Design review of an antibody Fv against an Anopheles christyi exonuclease domain-containing protein

The Fv covered two adjoining surfaces on its target, an exonuclease domain-containing protein from Anopheles christyi. One was a largely hydrophobic patch of strand, helix and loop residues that included a glutamate. The other was a strongly acidic loop, with arginines close by. All structures and binding outcomes described here came from computation, and none was measured.

Target sequence, possibly a single domain of the protein: MSQMSVQNLVWIDLEMTGLDVDEDRILEMACIITDSQLNIIAKGPNIIINEPDTVLDRMDSWCKDHHGKSGLIAAVKKSTYSLEQAEKDVLDFVKKYCPQRSCPMA

Starting Fv: VH: EVQLVESGGGLVQPGGSLRLSCAASGFLLFLYAIHWVRQAPGKGLEWVASIGIRSGRTSYADSVKGRFTISADTSKNTAYLQMNSLRAEDTAVYYCARVVILPDSDTYAYDYWGQGTLVTVSS VL: DIQMTQSPSSLSASVGDRVTITCRASQSIGNYLAWYQQKPGKAPKLLIYSASSLQSGVPSRFSGSRSGTDFTLTISSLQPEDFATYYCQQLLRSYSPSTFGQGTKVEIK

A model of the two together, with the target as the first chain:
């Protein structure tokens, strides 16, 4: 049984098709839980999300180069995860450590 | 299961204030945008306010600018509509809706709505 | 400011009829147009997005089309459960202002 506390902090990191946090598509989602002193309590899923070539081809040259060098583009093309599936896995993970969605999100 | 639940509606006098809540469950609010839409009795749908959760960018209908404030608390997975200087014409059912980017088209729509909360502004 | 002009405001039709509702945008909005169905006492439900794409779970008798700034929702064979009010909506960005048409009330004879 994981340690559940309202003092825990949820950290979600996103890699996206660009710098517009409201409009660009999510390519990778990672989640960790820390206590209030920033000690890692749990490392959650790190999920690469499939997007079609039409979406990936619309990225600017900086994004294409950056994500290409990291291997993210190749991993996105191979992934079978949708955003909805990734979200469900992250939500299920967060529920184990945060009662009633009471944890701050960073 | 994706749900949005509005609360905080009620009877209030003109000039009063009210805060509506939109509690999200089954999804991470952080990943979306939230809009408030109202419907006066017997009337059509009227968009009220929008927030991009990650950026905090907001938009307001002219009829509510300066009086209403949309906000969100990602730690509670909840969006809010603070309504000040209320008027009789603000009487409506208030819905919150989740905005999604549709994967096959890069367009936007409200894929889930709450059931609404009634605000009545009357002497 | 983008205005959406929807017509007719109401109509009556029989089960099996073809029903057409139109919506005109005051300026170009591309395919950034959705259609919603609302039954009395209920929240609206998404039918069509991107002008012509059918939302999952929506019957195939519903269809949408676009010609320039003119948008059409069609019900090919009206059913008793289609009694509702229908709204078009423009939304260009996730956080941007949105506009609805005035609504079309469909009544079954």

HC and LC mark the binder's heavy and light chains, and numbering runs sequentially along each chain rather than by an antibody scheme.

Trial 1 made the substitution HC Phe27→Met in CDR-H1, where the phenylalanine had only grazed target Glu87 and Leu91. In our computational screen, the change was predicted to strengthen binding, and the variant became the current lead. Methionine stayed at the fringe of both residues and also brushed target Arg101. A flexible chain may have fitted this edge more easily, though such light contacts did not explain the gain.

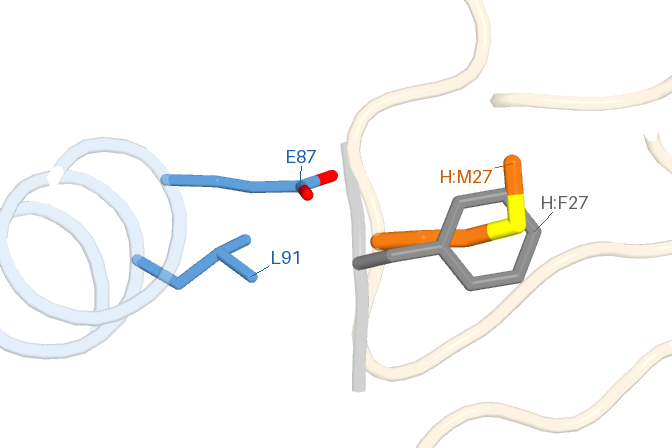
HC Phe27→Met beside target Glu87 and Leu91, with the old side chain gray, the new one orange and target residues blue. In every panel, a dashed line is a polar contact in that particular model; some don't hold up in repeat predictions, and the text doesn't count them.

Trial 2 combined HC Gly52→Arg + HC Arg54→Met + HC Leu102→Val. In CDR-H2, Gly52 had lain at the edge of target Asp22, while Arg54 had rested against target Val21 and hydrogen-bonded to its backbone. Leu102 in CDR-H3 had skimmed target Arg25. Binding dropped, per the model, and the current lead was kept. Arg52 formed a salt bridge with Asp22 and took over the backbone bond, Met54 lay against target Leu14 and Val21, and Val102 remained marginal. However, HC Phe30 and Leu31 lost their packing on Leu14, and HC Arg57 lost its salt bridge to target Asp20. Those losses may have outweighed the new contacts.

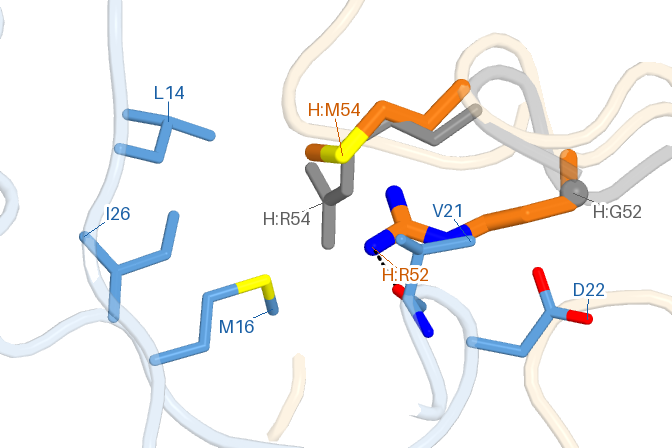
HC Arg54→Met + HC Gly52→Arg with target Leu14, Met16, Val21, Asp22 and Ile26.

Trial 3 concerned HC Ile101→Val, which shortened a CDR-H3 side chain lying against target Arg25. It made no appreciable difference to predicted binding and was not carried forward. Valine still reached Arg25, suggesting that the extra carbon of isoleucine had contributed little.

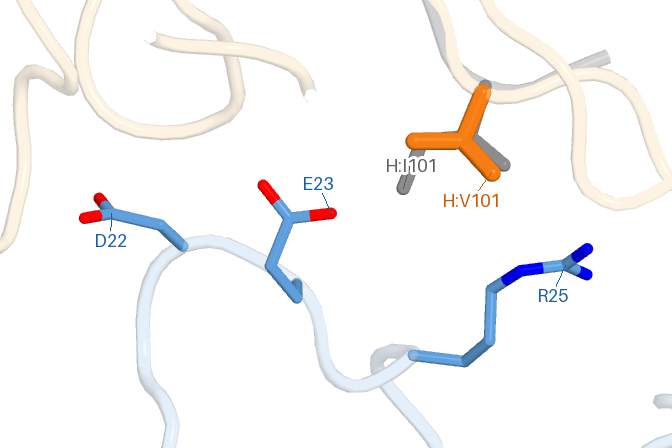
HC Ile101→Val with target Asp22, Glu23 and Arg25.

Trial 4 introduced HC Leu31→Tyr + HC Tyr32→Leu + HC Tyr108→Asn. In CDR-H1, Leu31 had nestled against target Leu14, Met29 and Glu87, and Tyr32 had both touched and hydrogen-bonded to Glu87. Tyr108 in CDR-H3 had done the same with target Glu23. Built from the current lead, this variant was predicted to be much the weaker binder and was set aside. It could not be placed reliably on the target, so its contacts were unknown. Crowding at HC position 31 and the loss of a hydrogen-bond donor at 32 were plausible causes, but neither was isolated.

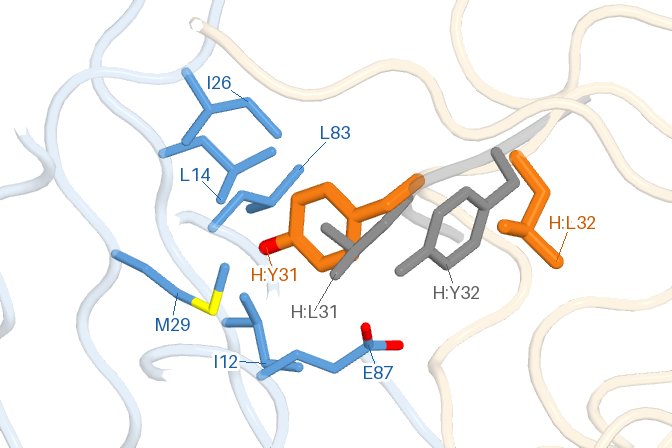
HC Leu31→Tyr + HC Tyr32→Leu laid onto the earlier design's pose, near target Leu14, Met29 and Glu87.

Trial 5 brought together HC Tyr32→His + HC Asp104→Asn + LC Tyr95→Ile. Tyr32 had hydrogen-bonded to target Glu87, Asp104 in CDR-H3 had lacked a consistent partner, and Tyr95 in CDR-L3 had covered target Asp22 and Glu23. What the set produced was tighter predicted binding, and it became the current lead. His32 preserved the bond and packing at Glu87, Asn104 just reached target Pro52, and Ile95 made lighter contact than tyrosine had. HC Arg54 also gained packing on target Leu14. Removing a negative charge near an acidic target may have helped, but no single substitution could be credited.

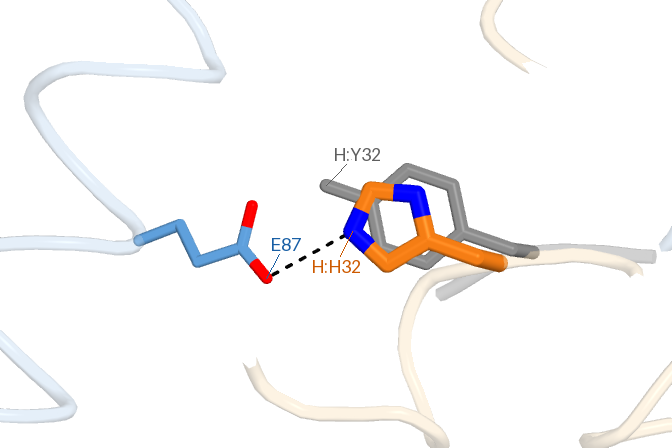
HC Tyr32→His with target Glu87.

Trial 6 tested HC Phe30→Val + HC Leu31→Arg + HC Asn104→Met. Phe30 in CDR-H1 had sat against target Ile12 and Met105, Leu31 against target Leu14, Met29 and Glu87, and Asn104 at the margin of target Pro52. The screen predicted far weaker binding, and the current lead stood. No dependable bound structure emerged. Shrinking the phenylalanine and putting a charge among nonpolar side chains probably disrupted the fit to the hydrophobic patch, although the effects could not be separated.

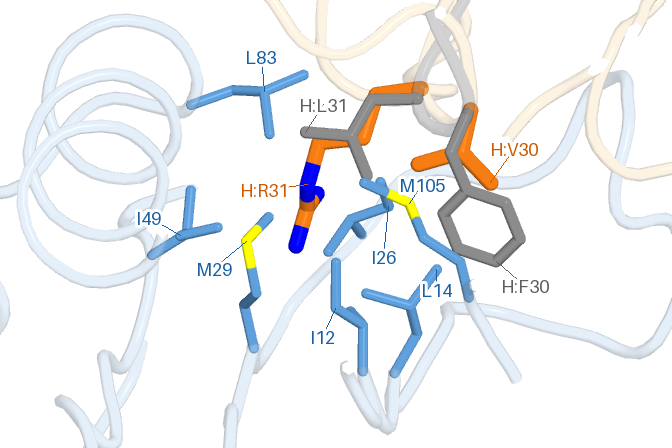
HC Leu31→Arg + HC Phe30→Val laid onto the earlier design's pose, near target Ile12, Leu14, Met29 and Met105.

Trial 7 made HC His32→Asp alone, replacing the ring that had leaned on and hydrogen-bonded to target Glu87. Binding fell sharply, per the model, and histidine was retained. The variant's placement was too uncertain for contacts to be read. Tyrosine and histidine can each donate a hydrogen bond to a carboxylate, whereas a charged aspartate cannot and would probably have repelled Glu87.

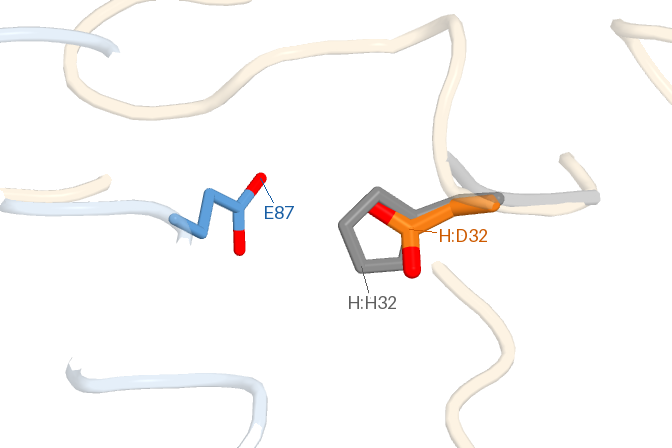
HC His32→Asp with target Glu87.

Trial 8 turned to HC Ile101→Lys + HC Tyr108→Pro + LC Ser94→Ile. Ile101 had rested on target Arg25, and Tyr108 had hydrogen-bonded to target Glu23. Ser94 in CDR-L3 had bonded to Glu23 and to the backbone of target Asp22. The combination helped predicted binding and became the current lead. Lys101 formed a salt bridge with Glu23 and a hydrogen bond to its backbone, while Pro108 made no lasting contact. Ile94 kept a main-chain bond to Glu23 and packed against it, and LC Ile95 gained packing on Asp22 and its own main-chain bond to Glu23. The new charge pair and a closer CDR-L3 fit plausibly more than repaid the lost hydroxyl bonds.

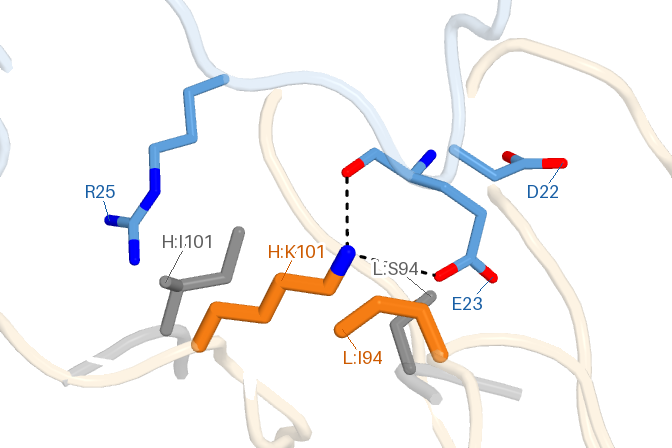
LC Ser94→Ile + HC Ile101→Lys with target Asp22, Glu23 and Arg25.

Trial 9 examined LC Ile94→Glu, at a residue that had met target Glu23 through packing and a main-chain hydrogen bond. Compared with the current lead, the variant was the weaker binder in the model and was dropped. Glutamate kept both interactions, while HC Leu28 and Arg57 added packing on target Glu87 and Asp22, respectively. The likely cost was electrostatic, since another carboxylate now sat beside the acidic loop.

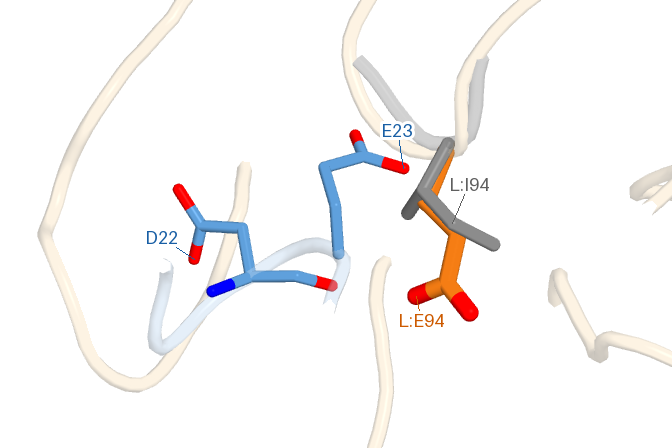
LC Ile94→Glu with target Asp22 and Glu23.

Trial 10 made HC Ser105→Gly in CDR-H3, where the serine's main chain had hydrogen-bonded to target Arg25. The result was essentially unaltered predicted binding, and the current lead stayed. Glycine held no regular contact, but the main chain of HC Lys101 picked up a bond to Arg25, which may have compensated.

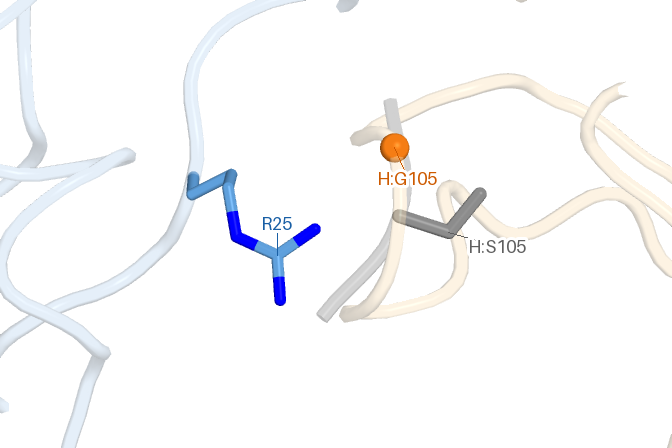
HC Ser105→Gly with target Arg25.

Trial 11 combined HC Leu31→Asp + HC Gly52→Val + HC Arg98→Lys. Leu31 had contacted target Leu14, Met29 and Glu87, whereas Gly52 had only skirted target Asp22 and Arg98, in CDR-H3, had hardly reached Glu87. In the screen, these substitutions were predicted to weaken binding greatly, and none was kept. The model settled on no trustworthy complex. Aspartate would have put a negative charge beside both the nonpolar patch and Glu87. This fitted the other poor results on replacing Leu31, though that residue was never changed alone.

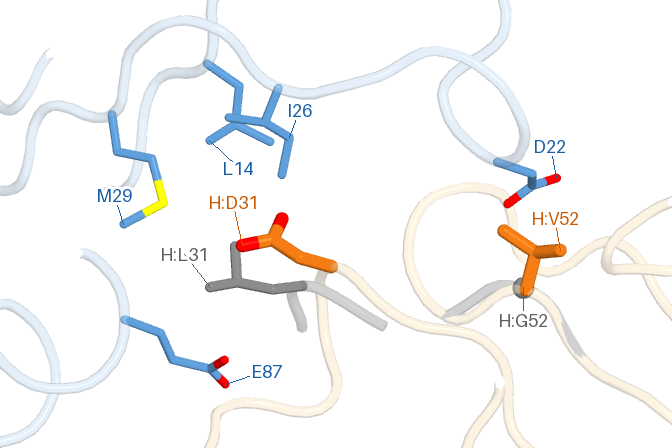
HC Leu31→Asp + HC Gly52→Val laid onto the earlier design's pose, near target Leu14, Asp22, Met29 and Glu87.

Trial 12 tried HC Lys101→Tyr + LC Arg93→Asn + LC Ile94→His. All the old residues had engaged target Glu23, Lys101 through a salt bridge, and Arg93 in CDR-L3 had also paired with target Asp20. Modelled binding dropped steeply, leaving the current lead in place. Tyr101 lay on target Arg25, Asn93 retained only the packing on Glu23, and His94 bonded to the backbone of target Asp22. LC Ile95 lost its main-chain bond to Glu23, although HC Leu28 gained packing on target Glu87. Stripping positive partners from the acidic loop was the likeliest explanation.

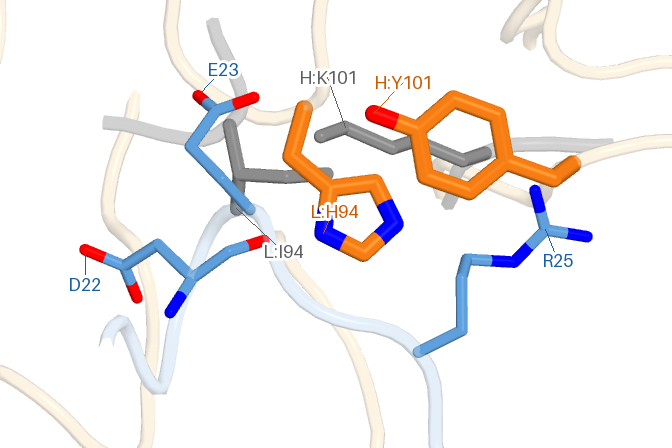
LC Ile94→His + HC Lys101→Tyr with target Asp22, Glu23 and Arg25.

Trial 13 took up HC Ser55→Asn in CDR-H2, where serine had hydrogen-bonded to target Asp22. It hurt predicted binding and was not adopted. Asparagine also bonded to Asp22 and added packing on target Val21, so the contacts did not account for the decline. The site may simply have suited a smaller residue.

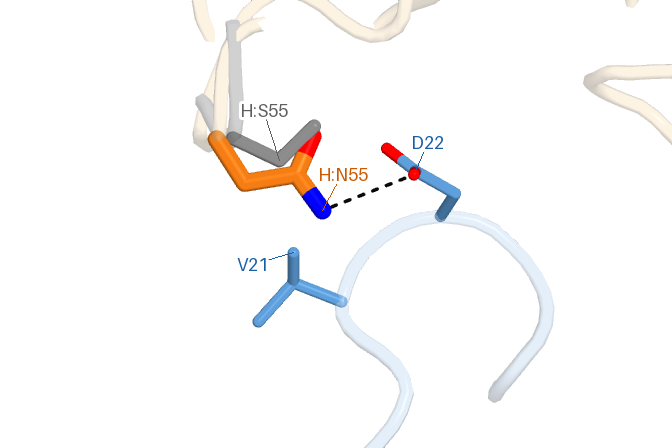
HC Ser55→Asn with target Val21 and Asp22.

Trial 14 introduced HC Leu28→Tyr + HC Arg54→Gln + HC Ser105→Thr. Leu28 in CDR-H1 had lain against Val90 and Leu91 on the target helix, with a main-chain bond to target Glu87. Arg54 had spanned target Leu14 and Val21, bonding to the latter's backbone, and Ser105 had bonded to target Arg25. The variant was computed to be a far weaker binder than the current lead and was discarded. Tyr28 and Thr105 preserved their main-chain bonds, but the tyrosine exchanged Val90 for target Ile12 and Met105. Gln54 kept only the packing on Val21, and LC Ile94 added contact with target Asp22. A looser CDR-H2 grip, a bulky ring intruding near HC Phe30, or both may have been responsible.

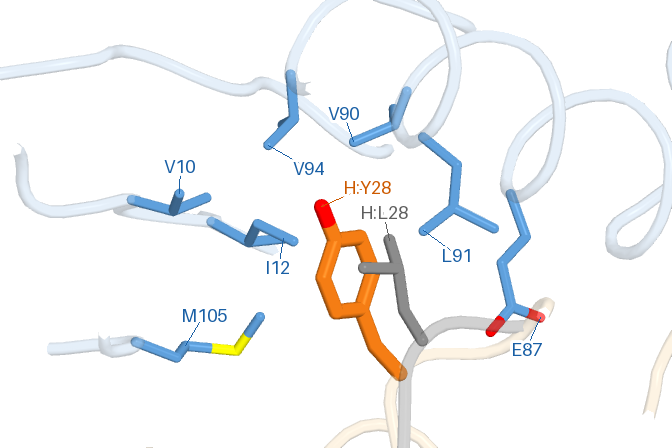
HC Leu28→Tyr with target Ile12, Glu87, Val90, Leu91 and Met105.

Trial 15 tested HC Ser55→Lys + HC Leu102→Phe + HC Asp106→Ser. Ser55 had hydrogen-bonded to target Asp22, Leu102 had grazed target Arg25, and Asp106 in CDR-H3 had formed a salt bridge with target Arg58. What this produced was weaker predicted binding, so the current lead remained. Lys55 lay against target Val21 without bonding to Asp22, Phe102 stayed peripheral, and Ser106 offered Arg58 only a hydrogen bond. The main-chain bond to Arg25 passed from HC Ser105 to HC Lys101, and HC Pro103 met target Pro52. Losing the Asp22 bond and the Arg58 charge pair probably outweighed the added packing.

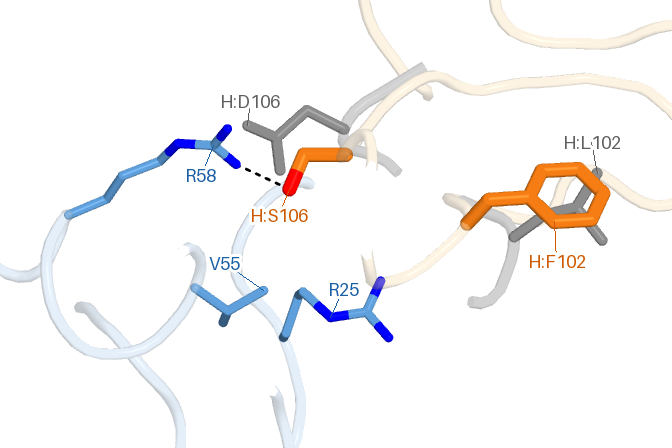
HC Asp106→Ser + HC Leu102→Phe with target Arg25, Val55 and Arg58.

The best design overall came from trial 8 and carried HC Phe27→Met + HC Tyr32→His + HC Ile101→Lys + HC Asp104→Asn + HC Tyr108→Pro + LC Ser94→Ile + LC Tyr95→Ile. It was predicted to bind far better than the starting Fv, with moderate confidence in the modelled interface.

Final Fv: VH: EVQLVESGGGLVQPGGSLRLSCAASGMLLFLHAIHWVRQAPGKGLEWVASIGIRSGRTSYADSVKGRFTISADTSKNTAYLQMNSLRAEDTAVYYCARVVKLPNSDTPAYDYWGQGTLVTVSS VL: DIQMTQSPSSLSASVGDRVTITCRASQSIGNYLAWYQQKPGKAPKLLIYSASSLQSGVPSRFSGSRSGTDFTLTISSLQPEDFATYYCQQLLRIISPSTFGQGTKVEIK

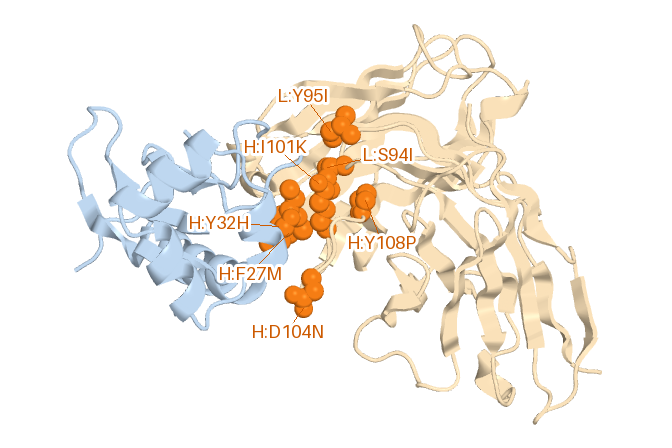
The whole final complex, with the target pale blue, the binder pale orange and the side chains that differ from the start as orange spheres.

On the hydrophobic patch, the predictions favored nonpolar CDR-H1 side chains: HC Leu28 on target Val90 and Leu91, HC Phe30 on target Ile12 and Met105, and HC Leu31 on target Leu14 and Met29. That evidence came from combined substitutions. Single changes supported methionine over phenylalanine at HC position 27, and a hydrogen-bond donor such as histidine over aspartate at HC position 32, facing target Glu87.

Around target Asp20, Asp22 and Glu23, the favored design supplied positive partners in HC Arg57, HC Lys101 and LC Arg93, with a small donor at HC Ser55 and packing plus main-chain bonds from LC Ile94 and Ile95. HC Arg54 held target Val21, and HC Asp106 paired with target Arg58. The predictions argued against acidic residues at HC position 32 or LC position 94, larger ones at HC position 55 and, less directly, charged or bulky ones at HC position 31. Extra positive charge was not enough in itself, since variants carrying it at HC position 52 or 55 lost existing contacts and were predicted to bind more weakly.